# Reading an antibody interface on an anti-sigma B factor antagonist

The surface this antibody covers is mostly helical, a patch where leucines, isoleucines and valines lie alongside positively charged lysines and an arginine. It belongs to an anti-sigma B factor antagonist from Mucilaginibacter, and the binder is an Fv, a pair of heavy-chain and light-chain variable domains.

The target: MINIYKEDDANLLLNLDIQDANMGHADEFKAELTRLFDTHQRKKLILNFAHVQYIDSSFLGALVSVLKYVISFKSDIVLVGLRKDIHNLFALIRLDKVFKIYENFNEALA

The starting Fv: VH: QVQLQESGPGLVKPSQTLSLTCSFSGFSLNTEDMEVGWIRQPSGKGLEWLAHIEYDDRKFYNPSLKSRLTISKDTSKNQVSLKITSVTAADTAVYFCARGNTPLPAFPSWGQGTLVTVSS VL: DIQMTQSTSSLSASVGDRVTITCRASQSIILFLNWYQQKPGKAVKLLIYWAWDLQSGVPSRFSGSGSGTDYTLTISSLQQEDFATYFCQQALGGTYTFGQGTKLEIK

Co-folded model of the target and the binder:
Amino acid sequence: MINIYKEDDANLLLNLDIQDANMGHADEFKAELTRLFDTHQRKKLILNFAHVQYIDSSFLGALVSVLKYVISFKSDIVLVGLRKDIHNLFALIRLDKVFKIYENFNEALA
Amino acid sequence: QVQLQESGPGLVKPSQTLSLTCSFSGFSLNTEDMEVGWIRQPSGKGLEWLAHIEYDDRKFYNPSLKSRLTISKDTSKNQVSLKITSVTAADTAVYFCARGNTPLPAFPSWGQGTLVTVSS
Amino acid sequence: DIQMTQSTSSLSASVGDRVTITCRASQSIILFLNWYQQKPGKAVKLLIYWAWDLQSGVPSRFSGSGSGTDYTLTISSLQQEDFATYFCQQALGGTYTFGQGTKLEIK
């Protein structure tokens, strides 16, 4: 469900290829993102949500859990391409203060 | 070294306004992601969060007390103040201020607390 | 409003015991859960933040676990200095809520 778009010396740029980021995908997402982090020199992850139309608390918990893991290695997860309604959800529950959020990969890399 | 110290009146009469000040050092409330909160504890009871104020002047209040609470900061003096209007005996408690961090809001640093008694 | 419930108000245990304290949120708090220790006459001490991250200077016998609505503080081998009251606190959104506390008594 996660495809590598690009990789440079410091960053691993990933596309999340699901529309419904829900409980049914949460465990697989956590395992796959963790594996990609561990097998690509623990680079900063830039995760593109452009295809995601729905997200629930189980998936958010998985995402936060991976963030906590990567921060322990002094790395980060940066989000790009959140639809406006999902970005508003993040703001409502203050996850926009927890994650760095940009419009696209280019802005995240600047 | 982060340090916080509460100061307050000790004794307040019913119906008056309780004013509390938190003086702190080792951080600035102009620093991104910093916050200062107020928590109280009546004798033999649990902890009750009252309010907090963030570095960007955003203010959050306990909904059950919101109409009686006002939090403010003076960043040039490294102080945060809390006012509680129309106090009753139910407001008798130890009052703590604590420093938190907005992205991961936990309170790693607490003052020792100041006792406020509401009594005729 | 997110309510936090610590179903056990008091428990007794012996030095060396494994102790578990539970906390339940009225809705999912997605790992935004902290644990505090309070001893009489002492400042309140943060033990665990973000569900399971150990605060600097806290002994490794303390650990946190949980997800969604259900969270647990564990003391793997109870020491005499662990006599205290333990509070959970949710940290999701703009309001913070404490559980009512669990008093741990050493036999």
């Amino acid at each position: 469900m996660i495809n590598i778009y690009k990789e440079d010396d410091a960053n691993l740029l990933l596309n999340l290829d699901i529309q419904d980021a829900n409980m049914g995908h949460a465990d697989e997402f956590k395992a796959e993102l963790t594996r990609l982090f561990d097998t690509h020199q623990r680079k900063k992850l830039i995760l593109n949500f452009a295809h995601v139309q729905y997200i629930d608390s189980s998936f958010l918990g998985a995402l936060v859990s991976v963030l906590k893991y990567v921060i322990s290695f002094k790395s980060d997860i940066v989000l790009v391409g959140l639809r406006k309604d999902i970005h508003n959800l993040f703001a409502l529950i203050r996850l926009d203060k927890v994650f760095k959020i940009y419009e696209n990969f280019n802005e995240a890399l600047a | 070294q982060v340090q916080l110290q509460e100061s307050g009146p000790g004794l307040v009469k019913p119906s008056q306004t309780l004013s509390l000040t938190c003086s702190f050092s080792g951080f600035s409330l102009n620093t991104e992601d910093m916050e200062v909160g107020w928590i109280r504890q009546p004798s033999g009871k649990g902890l009750e969060w009252l309010a907090h104020i963030e570095y960007d002047d955003r203010k959050f209040y306990n909904p059950s007390l919101k109409s009686r609470l006002t939090i403010s900061k003076d960043t040039s003096k490294n102080q945060v103040s809390l006012k509680i209007t129309s106090v009753t005996a139910a407001d008798t408690a130890v009052y703590f201020c604590a420093r938190g961090n907005t992205p991961l809001p936990a309170f790693p640093s607490w003052g020792q607390g100041t006792l406020v008694t509401v009594s005729s | 409003d997110i309510q936090m419930t610590q179903s056990t108000s008091s428990l007794s245990a012996s030095v060396g015991d494994r102790v578990t304290i539970t906390c339940r949120a009225s809705q999912s708090i997605i790992l935004f859960l902290n644990w505090y220790q309070q001893k009489p006459g002492k400042a309140v001490k943060l033990l665990i933040y973000w569900a399971w991250d150990l605060q600097s200077g806290v002994p490794s016998r303390f650990s946190g676990s949980g997800s969604g609505t259900d969270y647990t503080l564990t003391i793997s081998s109870l020491q005499q200095e662990d006599f205290a009251t333990y509070f959970c606190q949710q940290a999701l959104g703009g309001t913070y809520t404490f559980g009512q506390g669990t008093k741990l008594e050493i036999k």

Nothing here is measured in a lab: the structures are predicted, and each outcome is a computed judgment of the interface. Residues are numbered sequentially along each chain, with no antibody numbering scheme. Every step mutates the best design so far, the incumbent, and its mutations carry forward only if the variant ranks higher.

## The light-chain loops

### Step 1

Problem: Light-chain L92, in CDR-L3, grazes target I93. Good or bad for binding: L92R?

Solution: Bad, by prediction. The variant cannot be placed reliably on the target, so its contacts are unknown. A positive charge may be unwelcome beside a hydrophobic residue on an already basic surface.

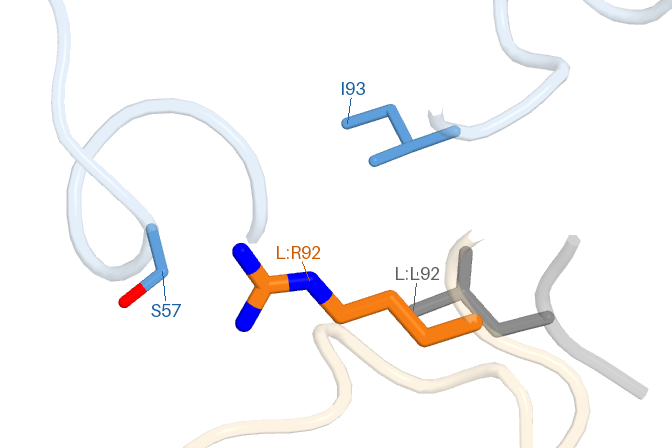
Light-chain L92R with target S57 and I93, showing the old side chain in gray, the new one in orange and target residues in blue. Dashes in these pictures mark polar contacts in a single prediction; the text goes by what most predictions agree on, which may be fewer bonds.

### Step 2

Problem: Light-chain F32, in CDR-L1, rests against target L95 and V98, while light-chain G93, in CDR-L3, brushes target I93 and R94. True or false: F32L + G93T strengthens binding.

Solution: False; predicted binding gets much weaker. No trustworthy pose emerges, and the effects of the two mutations cannot be separated.

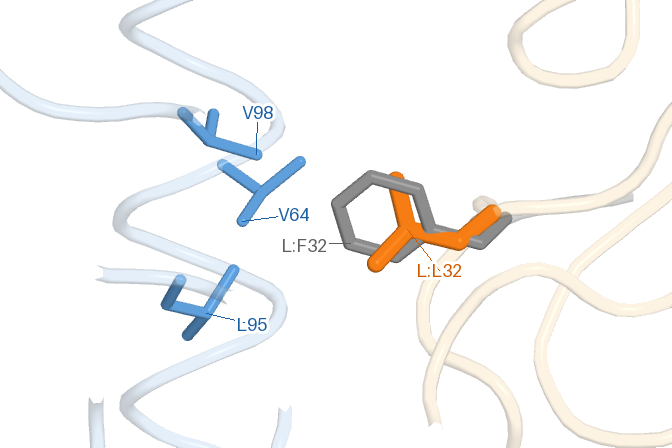
Light-chain F32L with target V64, L95 and V98.

### Step 3

Problem: Light-chain W52, in CDR-L2, lies against target K68. What's the binding outcome of W52D?

Solution: A large predicted improvement, and the variant becomes the incumbent. The aspartate forms a salt bridge with target K68, which already pairs with light-chain D53. That lysine probably prefers a second negative charge to a bulky ring. Elsewhere, heavy-chain P103 gains packing with target V98, and light-chain F32 with target V64.

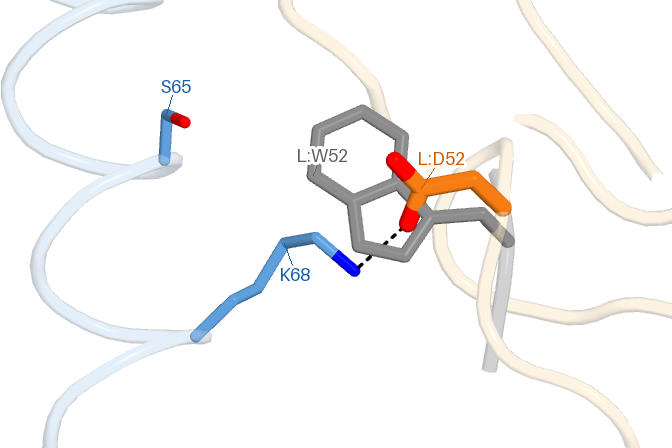
Light-chain W52D with target S65 and K68.

## Around target K68, R94 and K97

### Step 4

Problem: Heavy-chain E54, in CDR-H2, forms salt bridges with target R94 and K97. Light-chain W50, in CDR-L2, covers target L67, K68, I71 and V98, with a backbone hydrogen bond to K68. Good or bad for binding: E54T + W50Y?

Solution: Bad, with a large predicted loss and no dependable pose. Removing a charge and shrinking a ring could each be costly, but this pair cannot tell us which.

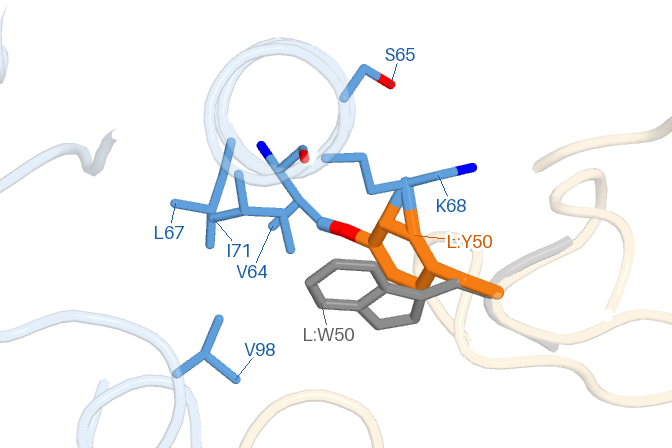
Light-chain W50Y with target V64, L67, K68, I71 and V98.

### Step 5

Problem: Heavy-chain E54 pairs with target R94 and K97, and aspartate offers the same charge on a shorter side chain. True or false: E54D strengthens binding.

Solution: False; modelled binding gets far weaker. The aspartate keeps the bridge to target K97 but loses R94, and light-chain I30 loses its packing with target G61. The likely lesson is that reaching the arginine takes glutamate's extra carbon.

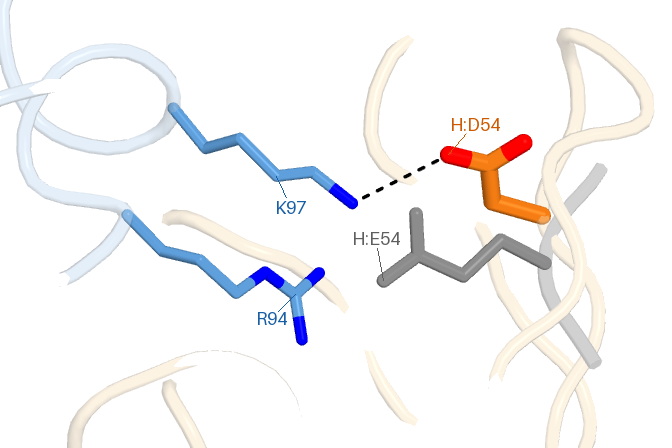
Heavy-chain E54D with target R94 and K97.

### Step 6

Problem: Light-chain D52 has a salt bridge to target K68, and light-chain G93 shares a backbone-to-backbone hydrogen bond with target I93. What's the binding outcome of D52Y + G93Y?

Solution: A large predicted reduction. The tyrosines lean on the same target residues without making those polar bonds. Light-chain I30 also loses target L95, and heavy-chain R58 no longer sits near target R94. Giving up the salt bridge plausibly hurts, in line with step 3, though either mutation may contribute.

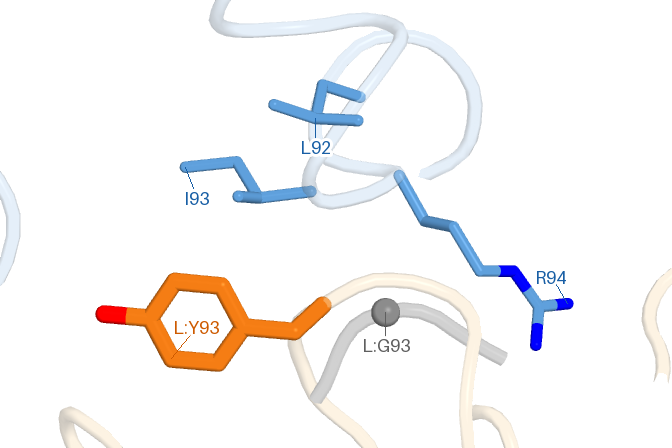
Light-chain G93Y with target L92, I93 and R94.

## Where CDR-H2 and CDR-L3 meet the target loop

### Step 7

Problem: Heavy-chain F60, in CDR-H2, sits against R94, a loop residue of the target. Good or bad for binding: F60E?

Solution: Neither good nor bad in the prediction, so the incumbent stays. The glutamate only skims target R94, while heavy-chain D56 gains a salt bridge to target K97. Lost packing and more favorable charge may roughly cancel.

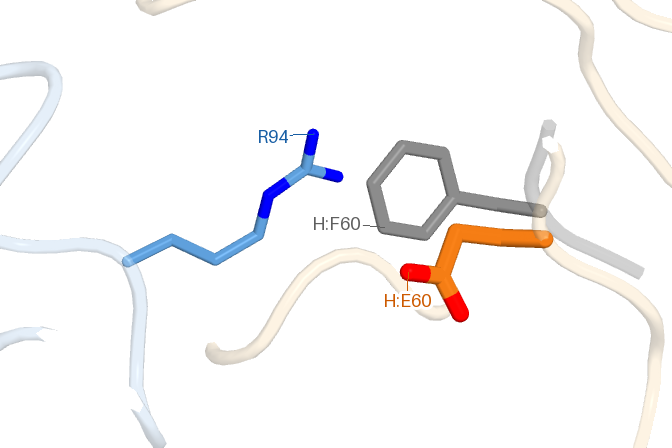
Heavy-chain F60E with target R94.

### Step 8

Problem: Light-chain G94, in CDR-L3, has only faint contact with target R94. True or false: G94Q strengthens binding.

Solution: False; predicted binding is essentially unchanged, and the mutation is not kept. The glutamine brushes target L92 and R94, and light-chain Y96 gains a hydrogen bond to that arginine. There seems to be room for the side chain, but little for it to grip.

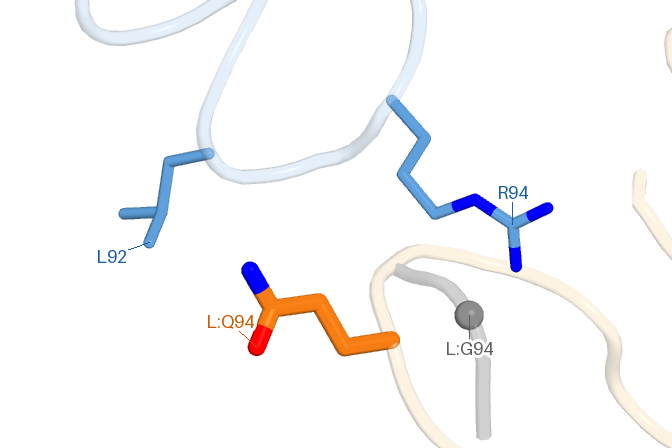
Light-chain G94Q with target L92 and R94.

### Step 9

Problem: Heavy-chain R58, in CDR-H2, holds its positive charge close to that of target R94. What's the binding outcome of R58K?

Solution: A predicted improvement, giving a new incumbent. The contacts do not readily explain it: the lysine also sits near a like charge, target K97, and heavy-chain E54 loses its bridge to K97 while keeping the one to R94. Together with step 5, this suggests that target R94 is the glutamate's more important partner.

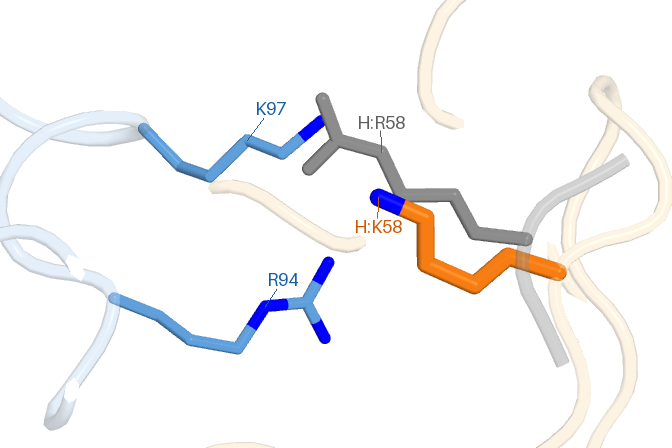
Heavy-chain R58K with target R94 and K97.

### Step 10

Problem: In this incumbent, light-chain G93 just grazes target I93 and R94. Good or bad for binding: G93Y alone?

Solution: Bad, according to the model, even though the tyrosine adds packing against target L92 and I93. Glycine may allow a backbone shape or a close approach that is worth more than the added contact.

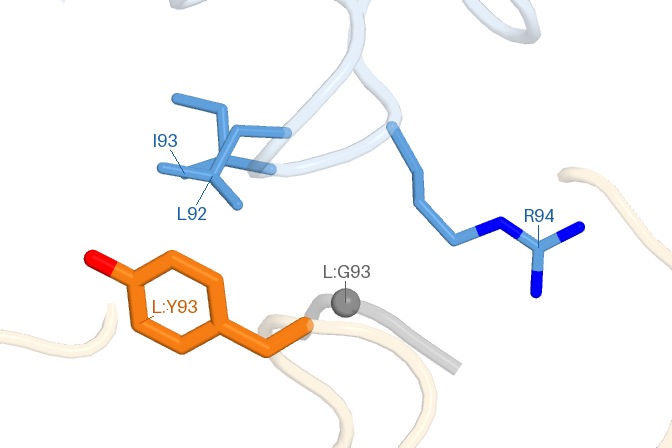
Light-chain G93Y with target L92, I93 and R94.

### Step 11

Problem: Light-chain G93 lies just within reach of target I93 and the positively charged R94. True or false: G93E strengthens binding.

Solution: False; expected binding gets much weaker. The glutamate skims target R94 without forming a salt bridge, and light-chain W50 loses its packing with target L67. The loop again seems to need glycine, and an unpaired charge may add to the cost.

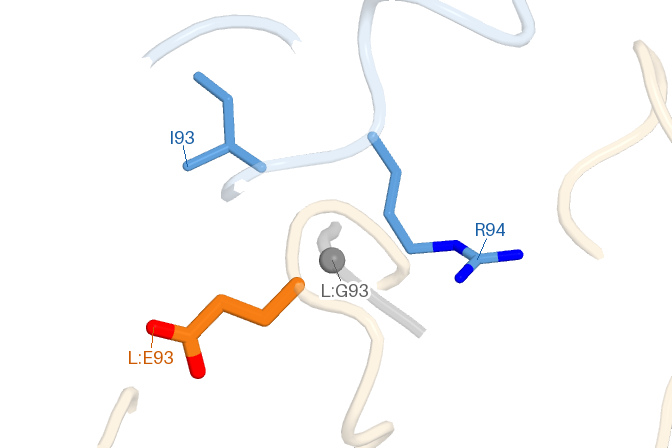
Light-chain G93E with target I93 and R94.

## The helical face around target V64 and V98

### Step 12

Problem: Light-chain W50 now spans target V64, L67, K68 and I71, with its backbone hydrogen bond to K68. Light-chain G93 lightly touches target I93 and R94. What's the binding outcome of W50D + G93V?

Solution: A steep predicted reduction, with no reliable model of the complex. A small charged residue is probably a poor substitute for tryptophan on a mostly hydrophobic patch, but losing the glycine could also be responsible.

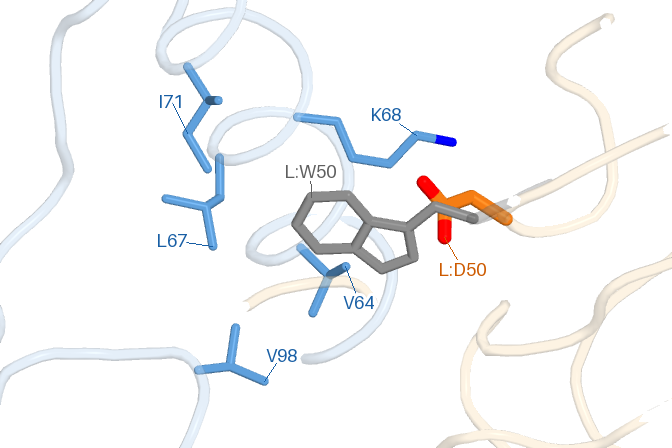
Light-chain W50D with target V64, L67, K68, I71 and V98.

### Step 13

Problem: Heavy-chain E54 pairs with target R94, and light-chain W50 lies across target V64, L67, K68 and I71. Good or bad for binding: E54D + W50F?

Solution: Bad, by a wide predicted margin. The aspartate bridges to target K97 instead of R94. The phenylalanine keeps target V64, K68 and the backbone hydrogen bond, but lets go of L67 and I71. Since E54D alone is very costly in step 5, the share due to W50F is unclear.

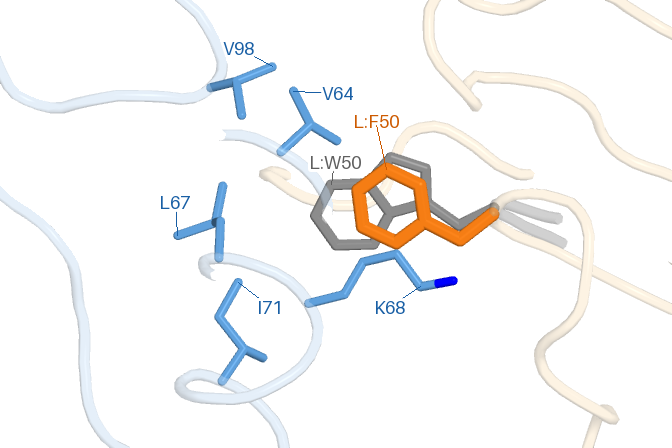
Light-chain W50F with target V64, L67, K68, I71 and V98.

### Step 14

Problem: Light-chain F32 nestles among target V64, L95 and V98. True or false: F32I strengthens binding.

Solution: False; computed binding falls sharply. The isoleucine manages only a glancing contact with target L95, and light-chain W50 loses target I71. Being hydrophobic is apparently not enough, as a shorter, branched side chain is unlikely to fill the space the ring occupies.

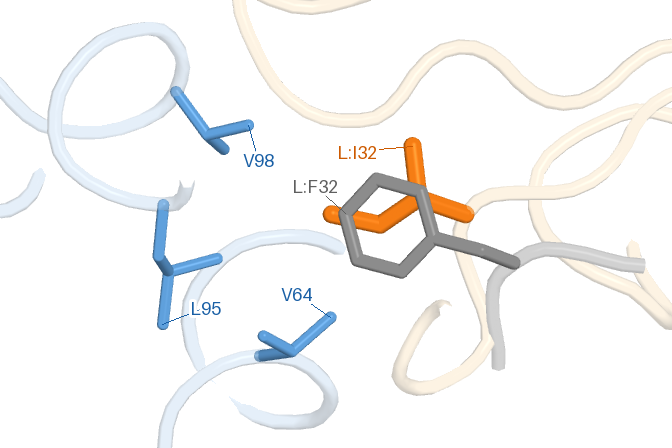
Light-chain F32I with target V64, L95 and V98.

### Step 15

Problem: Light-chain L31, in CDR-L1, presses against target V64 and S65. What's the binding outcome of L31P?

Solution: A large predicted reduction, and the pose is too uncertain to read. Proline lacks leucine's reach and restricts the backbone, so it may also displace the neighboring light-chain I30 and F32.

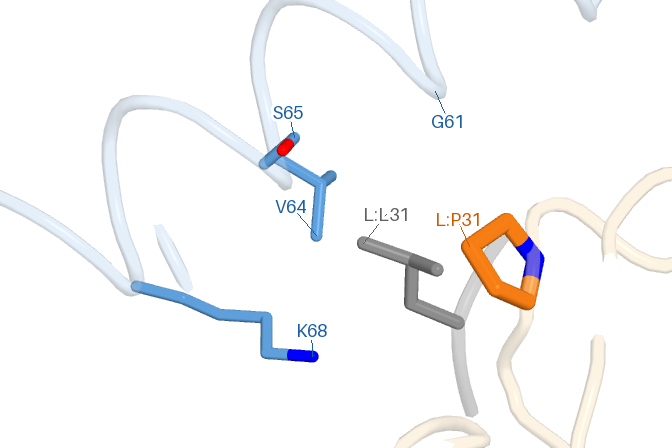
Light-chain L31P with target G61, V64, S65 and K68.

### Step 16

Problem: Light-chain W50 covers target V64, L67, K68 and I71. Good or bad for binding: W50Y alone?

Solution: Bad, and the predicted loss is large. The tyrosine retains the packing and backbone hydrogen bond with target K68 but loses V64, L67 and I71. A salt bridge gained between heavy-chain D56 and target K97 does not make up the difference. This helix seems to need the breadth of tryptophan's double ring.

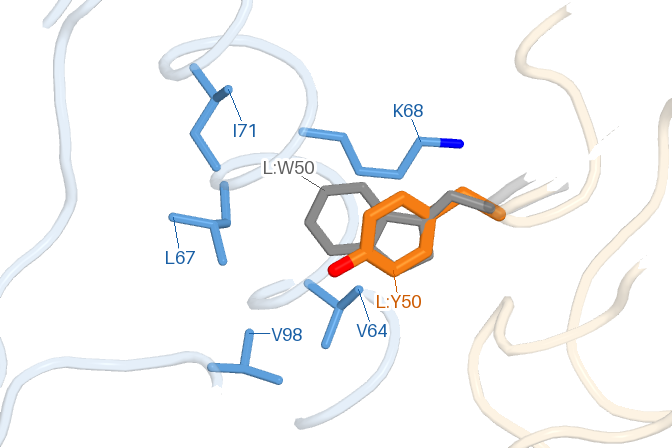
Light-chain W50Y with target V64, L67, K68, I71 and V98.

### Step 17

Problem: Light-chain F32 contacts target V64, L95 and V98, and light-chain G94 grazes target R94. True or false: F32P + G94E strengthens binding.

Solution: False; predicted binding gets far weaker, and no convincing pose is found. Loss of the aromatic ring is a plausible cause given step 14, although the glutamate's effect is not isolated.

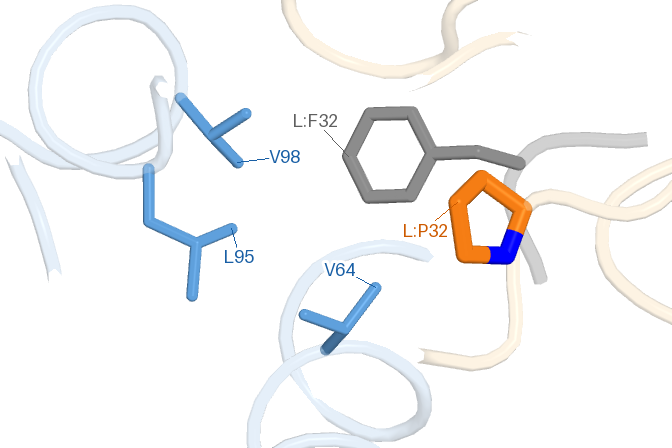
Light-chain F32P with target V64, L95 and V98.

## CDR-H3 beside target K97

### Step 18

Problem: Heavy-chain P103 lightly touches target K97 and V98, while heavy-chain L104 makes no consistent contact with the target. What's the binding outcome of P103S + L104P?

Solution: A predicted improvement, and both mutations join the incumbent. The serine rests against target K97 and hydrogen-bonds to its backbone, while the new proline brushes target V98. Serine can donate a hydrogen bond where proline cannot, and moving the proline along may help shape the loop, but neither mutation can be credited alone.

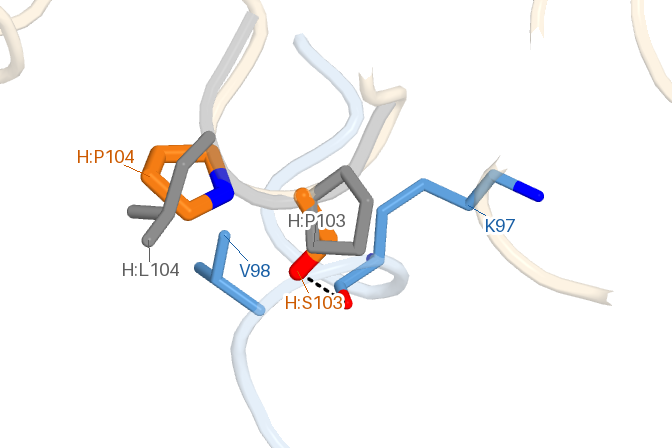
Heavy-chain P103S + L104P with target K97 and V98.

## The whole interface

The best design of the series carries light-chain W52D and heavy-chain R58K + P103S + L104P. It ranks far above the start, and its interface is predicted with confidence.

Its sequence: VH: QVQLQESGPGLVKPSQTLSLTCSFSGFSLNTEDMEVGWIRQPSGKGLEWLAHIEYDDKKFYNPSLKSRLTISKDTSKNQVSLKITSVTAADTAVYFCARGNTSPPAFPSWGQGTLVTVSS VL: DIQMTQSTSSLSASVGDRVTITCRASQSIILFLNWYQQKPGKAVKLLIYWADDLQSGVPSRFSGSGSGTDYTLTISSLQQEDFATYFCQQALGGTYTFGQGTKLEIK

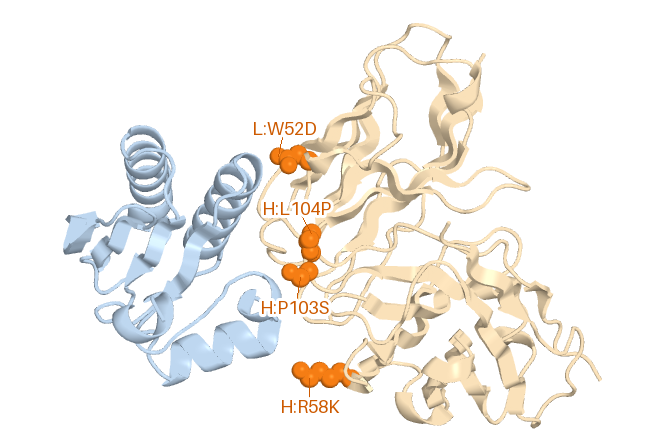
The whole final complex, with the target in pale blue, the binder in pale orange and the side chains that differ from the start as orange spheres.

On the target's helices, the predictions favor large hydrophobic side chains from the light chain. Tryptophan at position 50 covers target V64, L67, K68, I71 and V98, and phenylalanine at 32 meets target L95 and V98. Beside them, light-chain L31 rests on target V64 and S65, and light-chain I30, never varied here, contacts target S57, L60, G61 and L95.

For the target's basic residues, they favor acids that can reach their partners: light-chain D52 and D53 at target K68, and a full-length glutamate at heavy-chain 54 for target R94. They also prefer lysine to arginine at heavy-chain 58, the serine and proline pair at heavy-chain 103 and 104, and glycine at light-chain 93, whose backbone hydrogen-bonds to that of target I93. Heavy-chain 60 and light-chain 94 each tolerate the one substitution tried there alone.

The predictions argue against shrinking the aromatics at light-chain 32 and 50, shortening heavy-chain E54, placing proline at light-chain 31 or arginine at light-chain 92, and replacing light-chain G93 with a larger residue.